The surface that the binder covered was formed by a set of β-strands, the loops around them and a neighbouring helix. It offered exposed backbone for hydrogen bonding, with aliphatic side chains close by and charged residues around the rim. It belonged to the glutamine amidotransferase type-2 domain of glutamine--fructose-6-phosphate aminotransferase [isomerizing] from Lactiplantibacillus plantarum. All structures and binding effects described here were predicted by computation, not measured in a laboratory.

Target sequence: CGIVGVTGKDSAVSILLNGLEKLEYRGYDSAGIYVNDQDGHDYLVKEKGRIDDLRKEVGEAVHGSTGIGHTRWATHGEPSVANAHPQVSADGRFYLVHNGVIENFEDLKQTYLSDVTFKSQTDTEVIVQLVDRFVTKEGLSTLAAFRKTLGLLGHSSYGFLLMDKEDPDTLYVAKNKSPLLIGVGEGFNVVCSDSLAMLDQTKDFLELHDGEIVVVKPD

Starting minibinder, 65 residues: GRRIRIEVIGIERLSKRLRRRYVRVTSLDDGSEVDLQAVGKGVFIIPNTEPLMPIIVEAVKRLLQ

Predicted structure:
Amino acid sequence: CGIVGVTGKDSAVSILLNGLEKLEYRGYDSAGIYVNDQDGHDYLVKEKGRIDDLRKEVGEAVHGSTGIGHTRWATHGEPSVANAHPQVSADGRFYLVHNGVIENFEDLKQTYLSDVTFKSQTDTEVIVQLVDRFVTKEGLSTLAAFRKTLGLLGHSSYGFLLMDKEDPDTLYVAKNKSPLLIGVGEGFNVVCSDSLAMLDQTKDFLELHDGEIVVVKPD
Amino acid sequence: GRRIRIEVIGIERLSKRLRRRYVRVTSLDDGSEVDLQAVGKGVFIIPNTEPLMPIIVEAVKRLLQ
């Protein structure tokens, strides 16, 4: 599976799609991107199959300067658009991509989210809905809600890239056991699970460490 | 916003164009402190062990200005 992210660059859609394509070499079952244009428009596009299939669905109408993307590679289960990332909170505010396994996601679902009807079977949807719950019900900032959510995951493996539609130029990033890097640019920044995805954008990478939370903005 | 003091307490050069600032944030309301890192102009590394998220949010906002 592969994660890509970019903020601060008008070519975000092509950066995300090209980056995902470089990561699909192991196999594929689905992919998606979420992009925000900082002018009240956003786009979530998910598709089964190769990145070329996603690229055709995206077409020319999707645009923006900040976004996240994910590609799943074939393992178990059937490909489905509902289970593709990004996953979205029920109110449409938060978007999350994830590599890893959240071992206690069913317990979290029952403890905090028993009143929620989920649209997917993913652990990722549970996590994005937790962030939303802490923001909307407890009044936490997105950063504080993200930190609180991470504190509930125990020894789960994860690599997260979160966007908040209310703060649309910001990427919230965290990892435990699953690799993530920040690529630093001039007026823009990128995130990736493997630097191969972003070598055409920058040579300056910071490796995230377990337990860090990173806030990434254009400048 | 929150009443805070922001101090750059160290600088590490990572490359010719890239620096890491070690930043101490102090609450002027109760004197509590938390440290974060700012890399370049838009990347902020925040320790997960601190309960001081409101002053961190304010500090990130000011460092971007």
């Amino acid at each position: 599976c592969g994660i890509v992210g970019v903020t601060g660059k008008d070519s975000a859609v092509s950066i995300l799609l090209n980056g995902l394509e470089k990561l699909e070499y192991r196999g594929y079952d689905s992919a998606g991107i979420y992009v925000n244009d900082q002018d009240g428009h956003d786009y979530l596009v998910k598709e089964k199959g190769r990145i070329d299939d996603l690229r055709k669905e995206v077409g020319e109408a999707v645009h923006g300067s900040t976004g996240i993307g994910h590609t799943r590679w074939a393992t178990h289960g059937e490909p489905s658009v509902a289970n593709a990332h990004p996953q979205v909170s029920a109110d449409g505010r938060f978007y999350l991509v994830h590599n890893g396994v959240i071992e206690n996601f069913e317990d979290l679902k029952q403890t905090y989210l028993s009143d929620v009807t989920f649209k997917s079977q993913t652990d990722t949807e549970v996590i994005v809905q937790l962030v939303d719950r802490f923001v909307t019900k407890e009044g936490l900032s997105t950063l504080a809600a993200f930190r609180k959510t991470l504190g509930l995951l125990g020894h789960s493996s994860y690599g997260f890239l979160l966007m908040d539609k209310e703060d649309p130029d910001t990427l919230y990033v965290a990892k435990n056991k699953s690799p993530l890097l920040i690529g630093v640019g001039e007026g823009f920044n990128v995130v990736c699970s493997d630097s191969l995805a972003m070598l055409d954008q920058t040579k300056d990478f910071l490796e995230l460490h377990d337990g860090e939370i990173v806030v990434v903005k254009p400048d | 916003g929150r009443r805070i003091r922001i101090e750059v307490i160290g600088i590490e050069r990572l490359s010719k164009r890239l620096r890491r600032r070690y930043v101490r944030v102090t609450s002027l309301d109760d004197g509590s402190e938390v440290d974060l890192q700012a890399v370049g102009k838009g990347v902020f590394i925040i320790p997960n062990t601190e309960p001081l998220m409101p002053i961190i949010v304010e500090a990130v906002k000011r460092l971007l200005q």

In the starting model, a binder strand and the loop after it ran alongside the target, pairing the backbones of binder G42, F44 and I46 with those of target K217, V215 and I213. Binder L18, V39, V43 and I45 covered a patch that included target I182, V184, L206 and V214. Binder N48, M53 and V57 met the target helix bearing L143, A144 and R147. Each candidate was made from, and compared with, the parent, meaning the best design up to that point.

The first candidate combined V39->N and K41->M, and its predicted binding was much weaker. Binder V39, in a strand, had rested against target L206, whereas the asparagine only grazed V184. In the adjoining loop, the methionine exchanged the lysine's contact with target D219 for packing on V184 and a backbone hydrogen bond to N189. Binder L18 also reached L206. Placing an amide beside a hydrophobic patch and removing a positive charge near an aspartate could each have been costly.

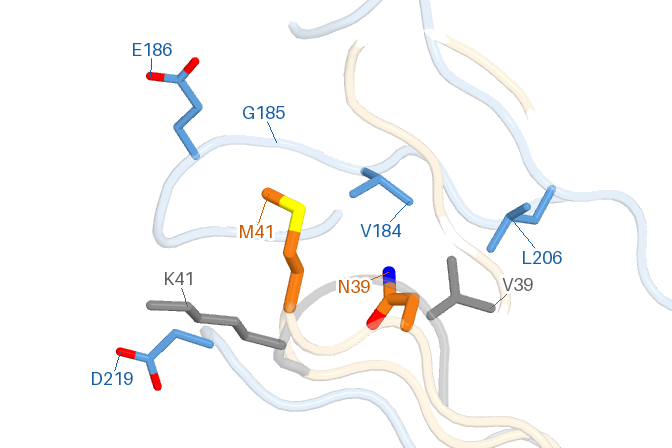
Binder mutations K41->M and V39->N, with old side chains in gray, new ones in orange, and target V184, G185, E186, L206 and D219 in blue. Here and below, any dashes link polar atoms that lie close in one sampled model; the text follows the consensus of the predictions, so the two can differ.

N48->D with L52->R was expected to reduce affinity. Binder loop residue N48 had hydrogen-bonded to target R147 and lain against G211. The aspartate kept the G211 contact and made a backbone hydrogen bond to R147, but formed no salt bridge despite its complementary charge. In the binder helix, L52 had brushed R147, while the arginine found no lasting partner. Either the altered hydrogen bond or repulsion between the arginines may have been responsible.

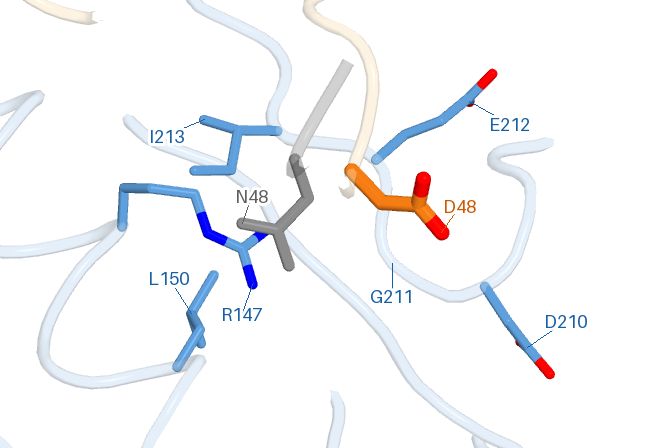
Binder N48->D beside target R147, L150 and D210 through I213.

The pairing of I45->T and N48->G was predicted to destabilize the complex. Threonine in the binder strand still touched target E212 and V214, although it had less nonpolar surface to offer. Glycine gave up the hydrogen bond to target R147 and kept only faint contact there and at G211. Both replacements of N48 had now accompanied a loss, which suggested that its amide was useful in this pose, but neither was tested alone.

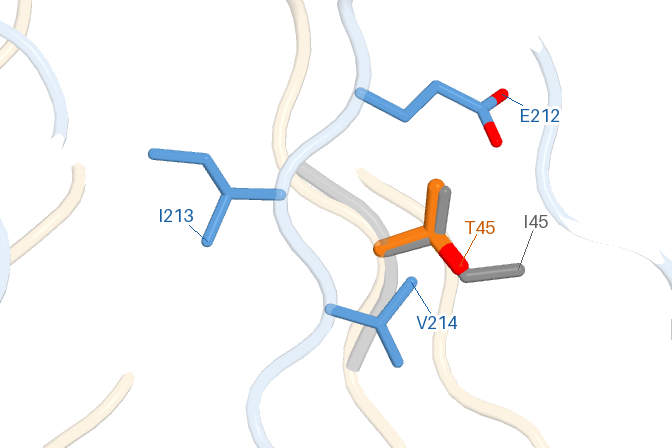
Binder I45->T with target E212, I213 and V214.

With I46->N and L64->I, predicted binding was far weaker. Binder N46 preserved the backbone pairing with target I213, added a hydrogen bond to that residue's backbone and touched E212, but the packing against I213 disappeared. Near the end of the binder helix, I64 did not maintain the leucine's contact with target K217. With the backbone still paired as before, the extra polar bond apparently could not make up for the packing lost at these sites.

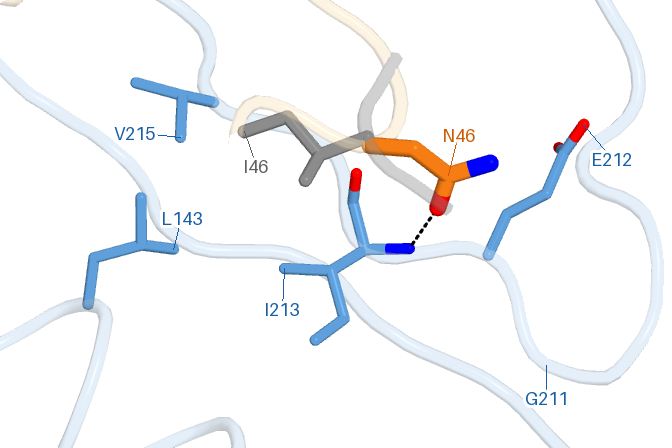
Binder I46->N among target L143, G211, E212, I213 and V215.

A candidate carrying T49->W and V57->M was expected to reduce affinity sharply. At binder loop position 49, tryptophan made no more than the glancing contact with target R147 that threonine had made. In the helix, V57 had sat against target L143, and the longer methionine held no steady contact at all. A compact side chain probably fitted there better, though a penalty from the bulky tryptophan could not be excluded.

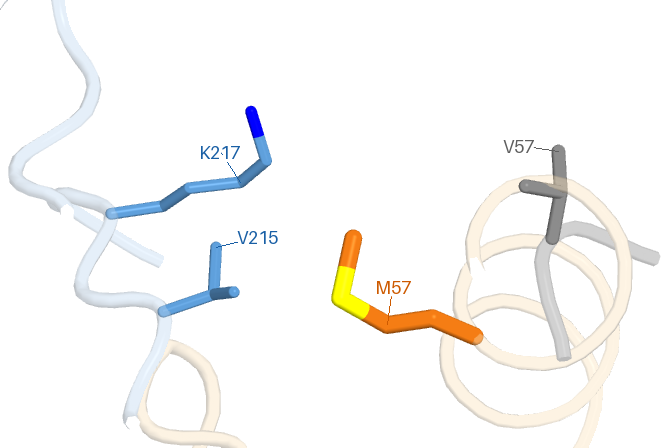
Binder V57->M, with the old binder laid onto the new pose and target V215 and K217 drawn.

T49->E alone left predicted binding essentially unchanged. The glutamate lost the threonine's marginal contact with target R147, while binder P47 gained a backbone hydrogen bond to that arginine. As at position 48, placing an acid near a base did not suffice to form an ion pair.

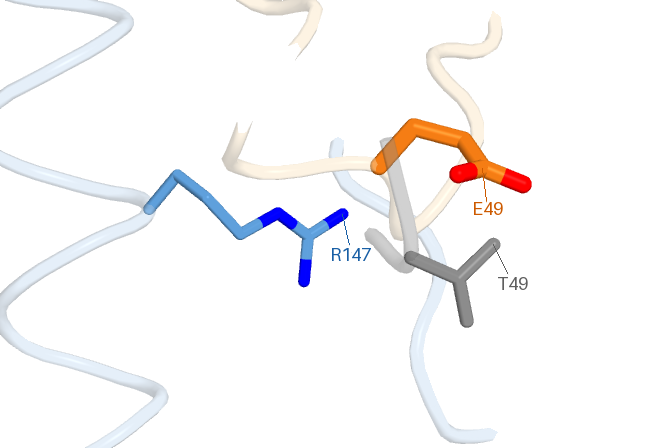
Binder T49->E near target R147.

L18->K was predicted neither to stabilize nor to destabilize the complex appreciably. The leucine, in a binder loop, had lain against target V184 and D204. Lysine kept the V184 contact, hydrogen-bonded to the backbone of G185 and formed a salt bridge with D219, while binder K41 traded its packing on D219 for a backbone hydrogen bond. Exposed polar groups must give up bonds to water in order to pair, which may explain the even balance.

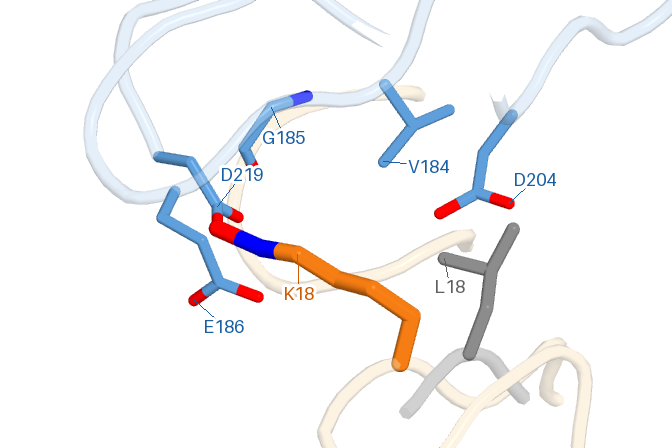
Binder L18->K with target V184, G185, E186, D204 and D219.

The mutation L64->T was expected to enhance affinity, and this candidate became the parent. Threonine rested against target K217, as leucine had. Elsewhere, binder K41 gained a backbone hydrogen bond to target N189, and binder I45 lost its contact with V214. A small polar residue may have suited a helix end beside a charged side chain, but the contacts did not clearly explain the gain.

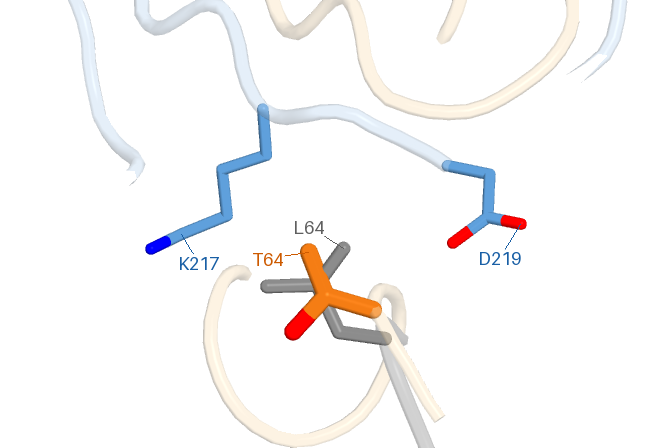
Binder L64->T beside target K217 and D219.

On this parent, L18->K together with E50->A made little difference to predicted binding. Lysine simply took over the leucine's packing on target V184. In the binder helix, alanine surrendered the packing and salt bridge between E50 and target R147. Other contacts rearranged, with binder F44 replacing I46 against target V215 and binder I45 regaining V214. The salt bridge was therefore either worth little or offset by the other changes.

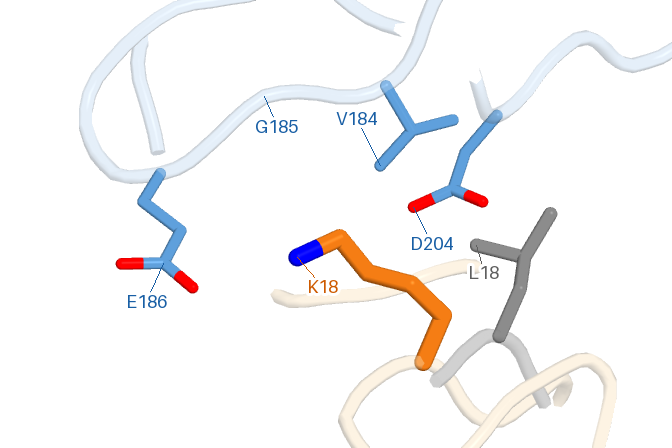
Binder L18->K with target V184, G185, E186 and D204.

Expected affinity stayed about level with L18->Y and L52->F. The tyrosine retained target V184 and also reached D204. The phenylalanine covered target L143, A144 and R147, just as L52 did in this parent. Meanwhile binder K41 lost its bond to target N189, and binder I45 and E50 lost packing on E212 and R147, respectively. Both sites seemed to have room for an aromatic ring, with no net benefit from the pair.

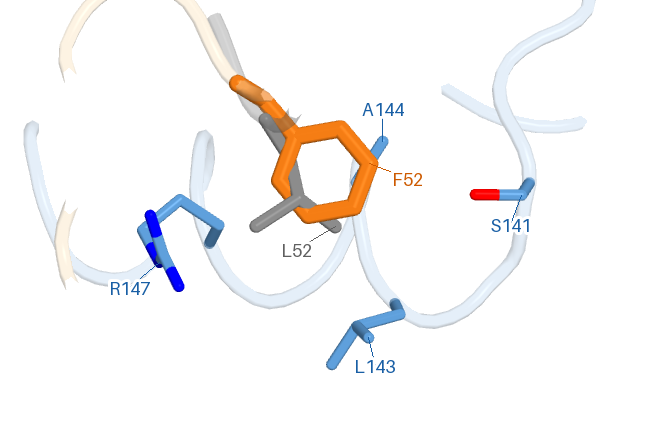
Binder L52->F facing target S141, L143, A144 and R147.

A38->V with I46->P was predicted to stabilize the complex, and both mutations were carried forward. Binder strand position 38 had no steady contact before or after. I46 had packed on target L143, I213 and V215 and paired with the I213 backbone. Proline, which has no amide hydrogen to donate, gave up these contacts and made a backbone hydrogen bond to R147.

The pose shifted as well. Binder I45 took over the pairing with target I213, binder G42 lost its pairing with K217, and binder V43 left I182, which F44 now covered. Binder R17 gained hydrogen bonds to the backbones of target V184 and G185, and L18 reached D204. Proline may have favored this new strand register, whereas asparagine had preserved the old pairing, but its effect was not separated from that of the valine.

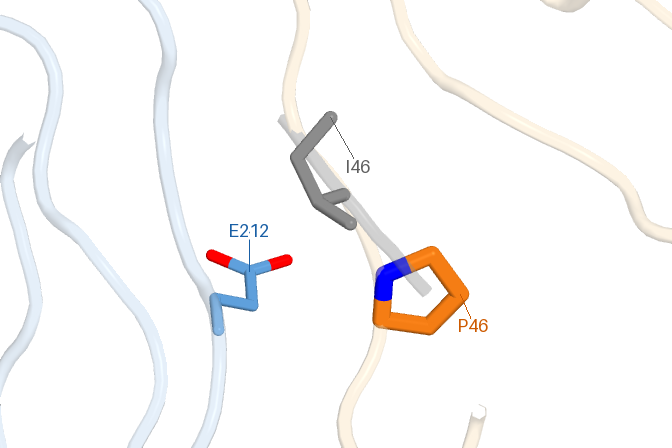
Binder I46->P, with the old binder laid onto the new pose and target E212 drawn.

When P47->L was introduced, predicted binding became much weaker. The binder loop proline had rested on target G211. Leucine touched more, packing on L150, G211 and I213 and making backbone hydrogen bonds to R147 and G211. Across the interface, however, binder R17 lost its bonds to target V184 and G185 and its salt bridge with D204, pairing with E186 instead. The rigid proline may have held the binder in a position that mattered more than extra local contact.

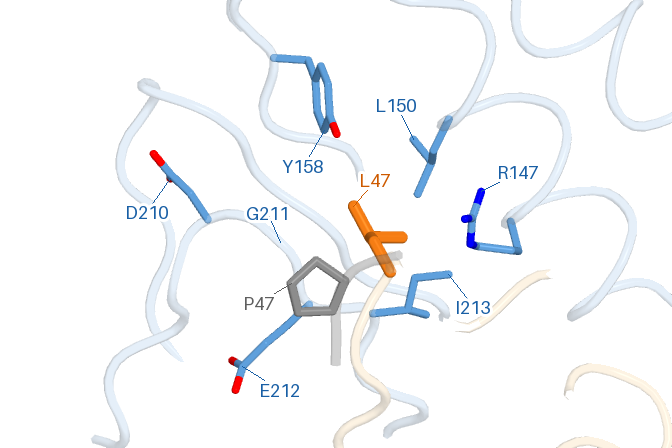
Binder P47->L among target R147, L150, Y158, G211 and I213.

R17->K and I45->Y together were predicted to destabilize the complex severely. The candidate could not be placed reliably on the target, so only the parent's contacts offered clues. Binder R17 had engaged target V184, G185 and D204, a network better suited to a broad guanidinium group than to lysine's amine. Binder I45 had fitted against target L143 and I213, where a tyrosine might have crowded the paired strands. Either change could have accounted for the loss.

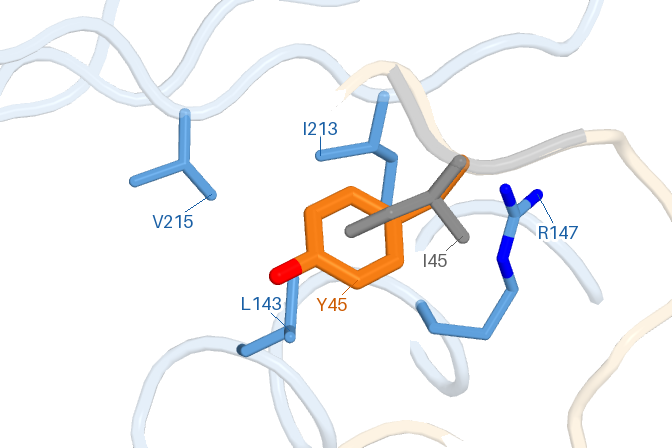
Binder I45->Y with target L143, R147, I213 and V215.

The combination of I45->A and E50->R was expected to reduce affinity greatly, and it too gave no dependable pose. Alanine presumably removed much of the packing on target L143 and I213. Binder E50 had lain against target R147 and K148, so arginine would have brought positive charge to an already basic patch. The tyrosine and alanine candidates were both consistent with a need for a medium-sized side chain at position 45, although each carried another mutation.

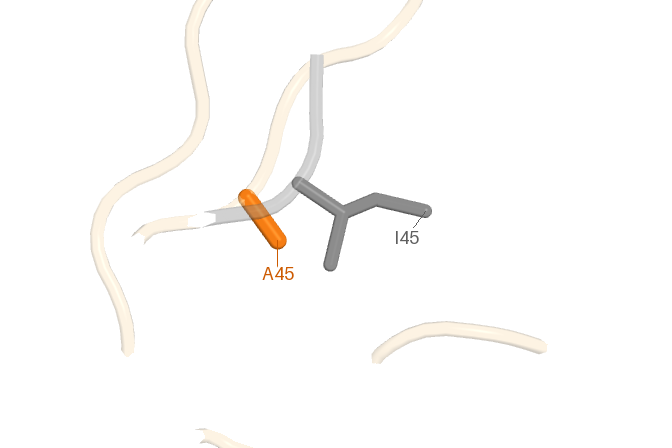
Binder I45->A, with the old binder laid onto the new pose.

For G42->I with I56->V, predicted binding was stronger, and the candidate replaced the parent. Glycine in the binder strand had only skimmed target V215 and D219, whereas isoleucine settled against I182, N189 and V216, much of the site that V43 had occupied at the start. Binder K41 moved its backbone pairing from target D219 to K217 and met P218, and binder F44 reached L208. Helix position 56 touched target L143 only lightly in either form. Filling a largely hydrophobic site from position 42 was thus the likelier cause, though it was not tested alone.

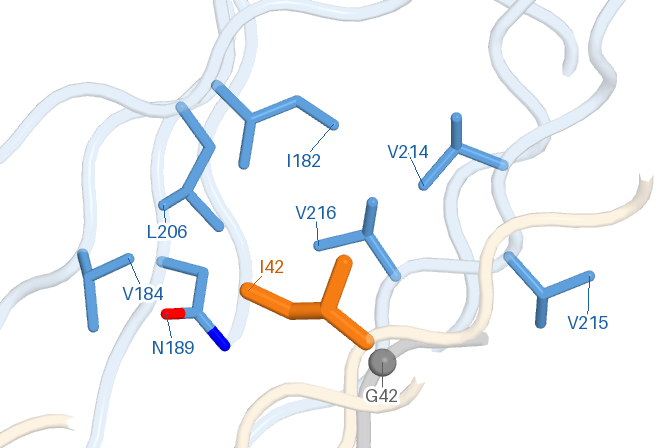
Binder G42->I among target I182, V184, N189, L206 and V214 through V216.

F44->D with N48->D was predicted to destabilize the complex profoundly, and no reliable bound structure emerged. In the parent, binder F44 had projected from its strand onto target I182, L206, L208 and V214, while N48 by now scarcely reached R147. Burying a carboxylate among aliphatic side chains is costly, which made position 44 the main suspect, although N48->D had also appeared in an earlier unfavorable pair.

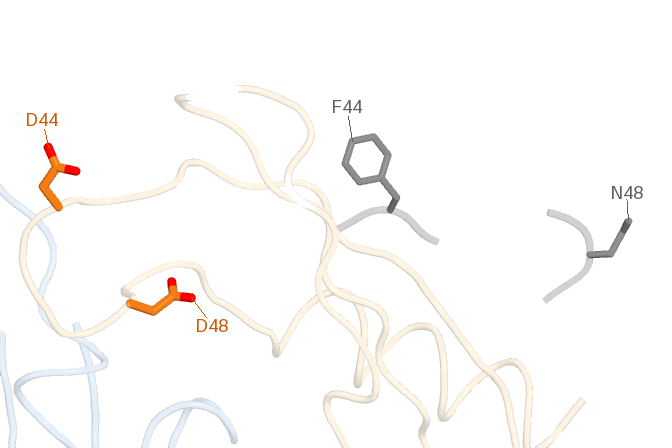
Binder F44->D and N48->D, with the old binder laid onto the new pose.

The best design overall carried A38->V, G42->I, I46->P, I56->V and L64->T. Its predicted binding was far stronger than that of the starting design, and its interface was modelled with confidence.

Final sequence: GRRIRIEVIGIERLSKRLRRRYVRVTSLDDGSEVDLQVVGKIVFIPPNTEPLMPIVVEAVKRLTQ

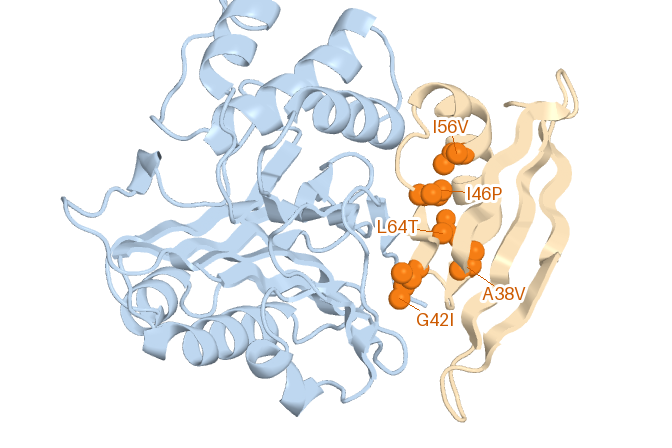
The whole final complex, with the target in pale blue, the binder in pale orange and side chains that differ from the start as orange spheres.

Against this target, the predictions favored backbone pairing of binder K41, V43 and I45 with target K217, V215 and I213, flanked by hydrophobic side chains. On one side, branched I42 and aromatic F44, supported by V39 and L18, covered the patch around target I182, V184 and L206. On the other, aliphatic I45, M53, V57 and V60 gathered around target L143. At the rim, the favored binder had an arginine at 17 for target D204 and the nearby backbone, prolines at 46 and 47, and a small threonine at 64 beside target K217.

The predictions disfavored replacing binder P47 with leucine. On the less certain evidence of paired mutations, they also argued against polar residues at 39 and 44, much larger or smaller side chains at 45, a longer one at 57, and added positive charge facing target R147 and K148. New surface salt bridges and extra local contacts did not by themselves bring stronger predicted binding.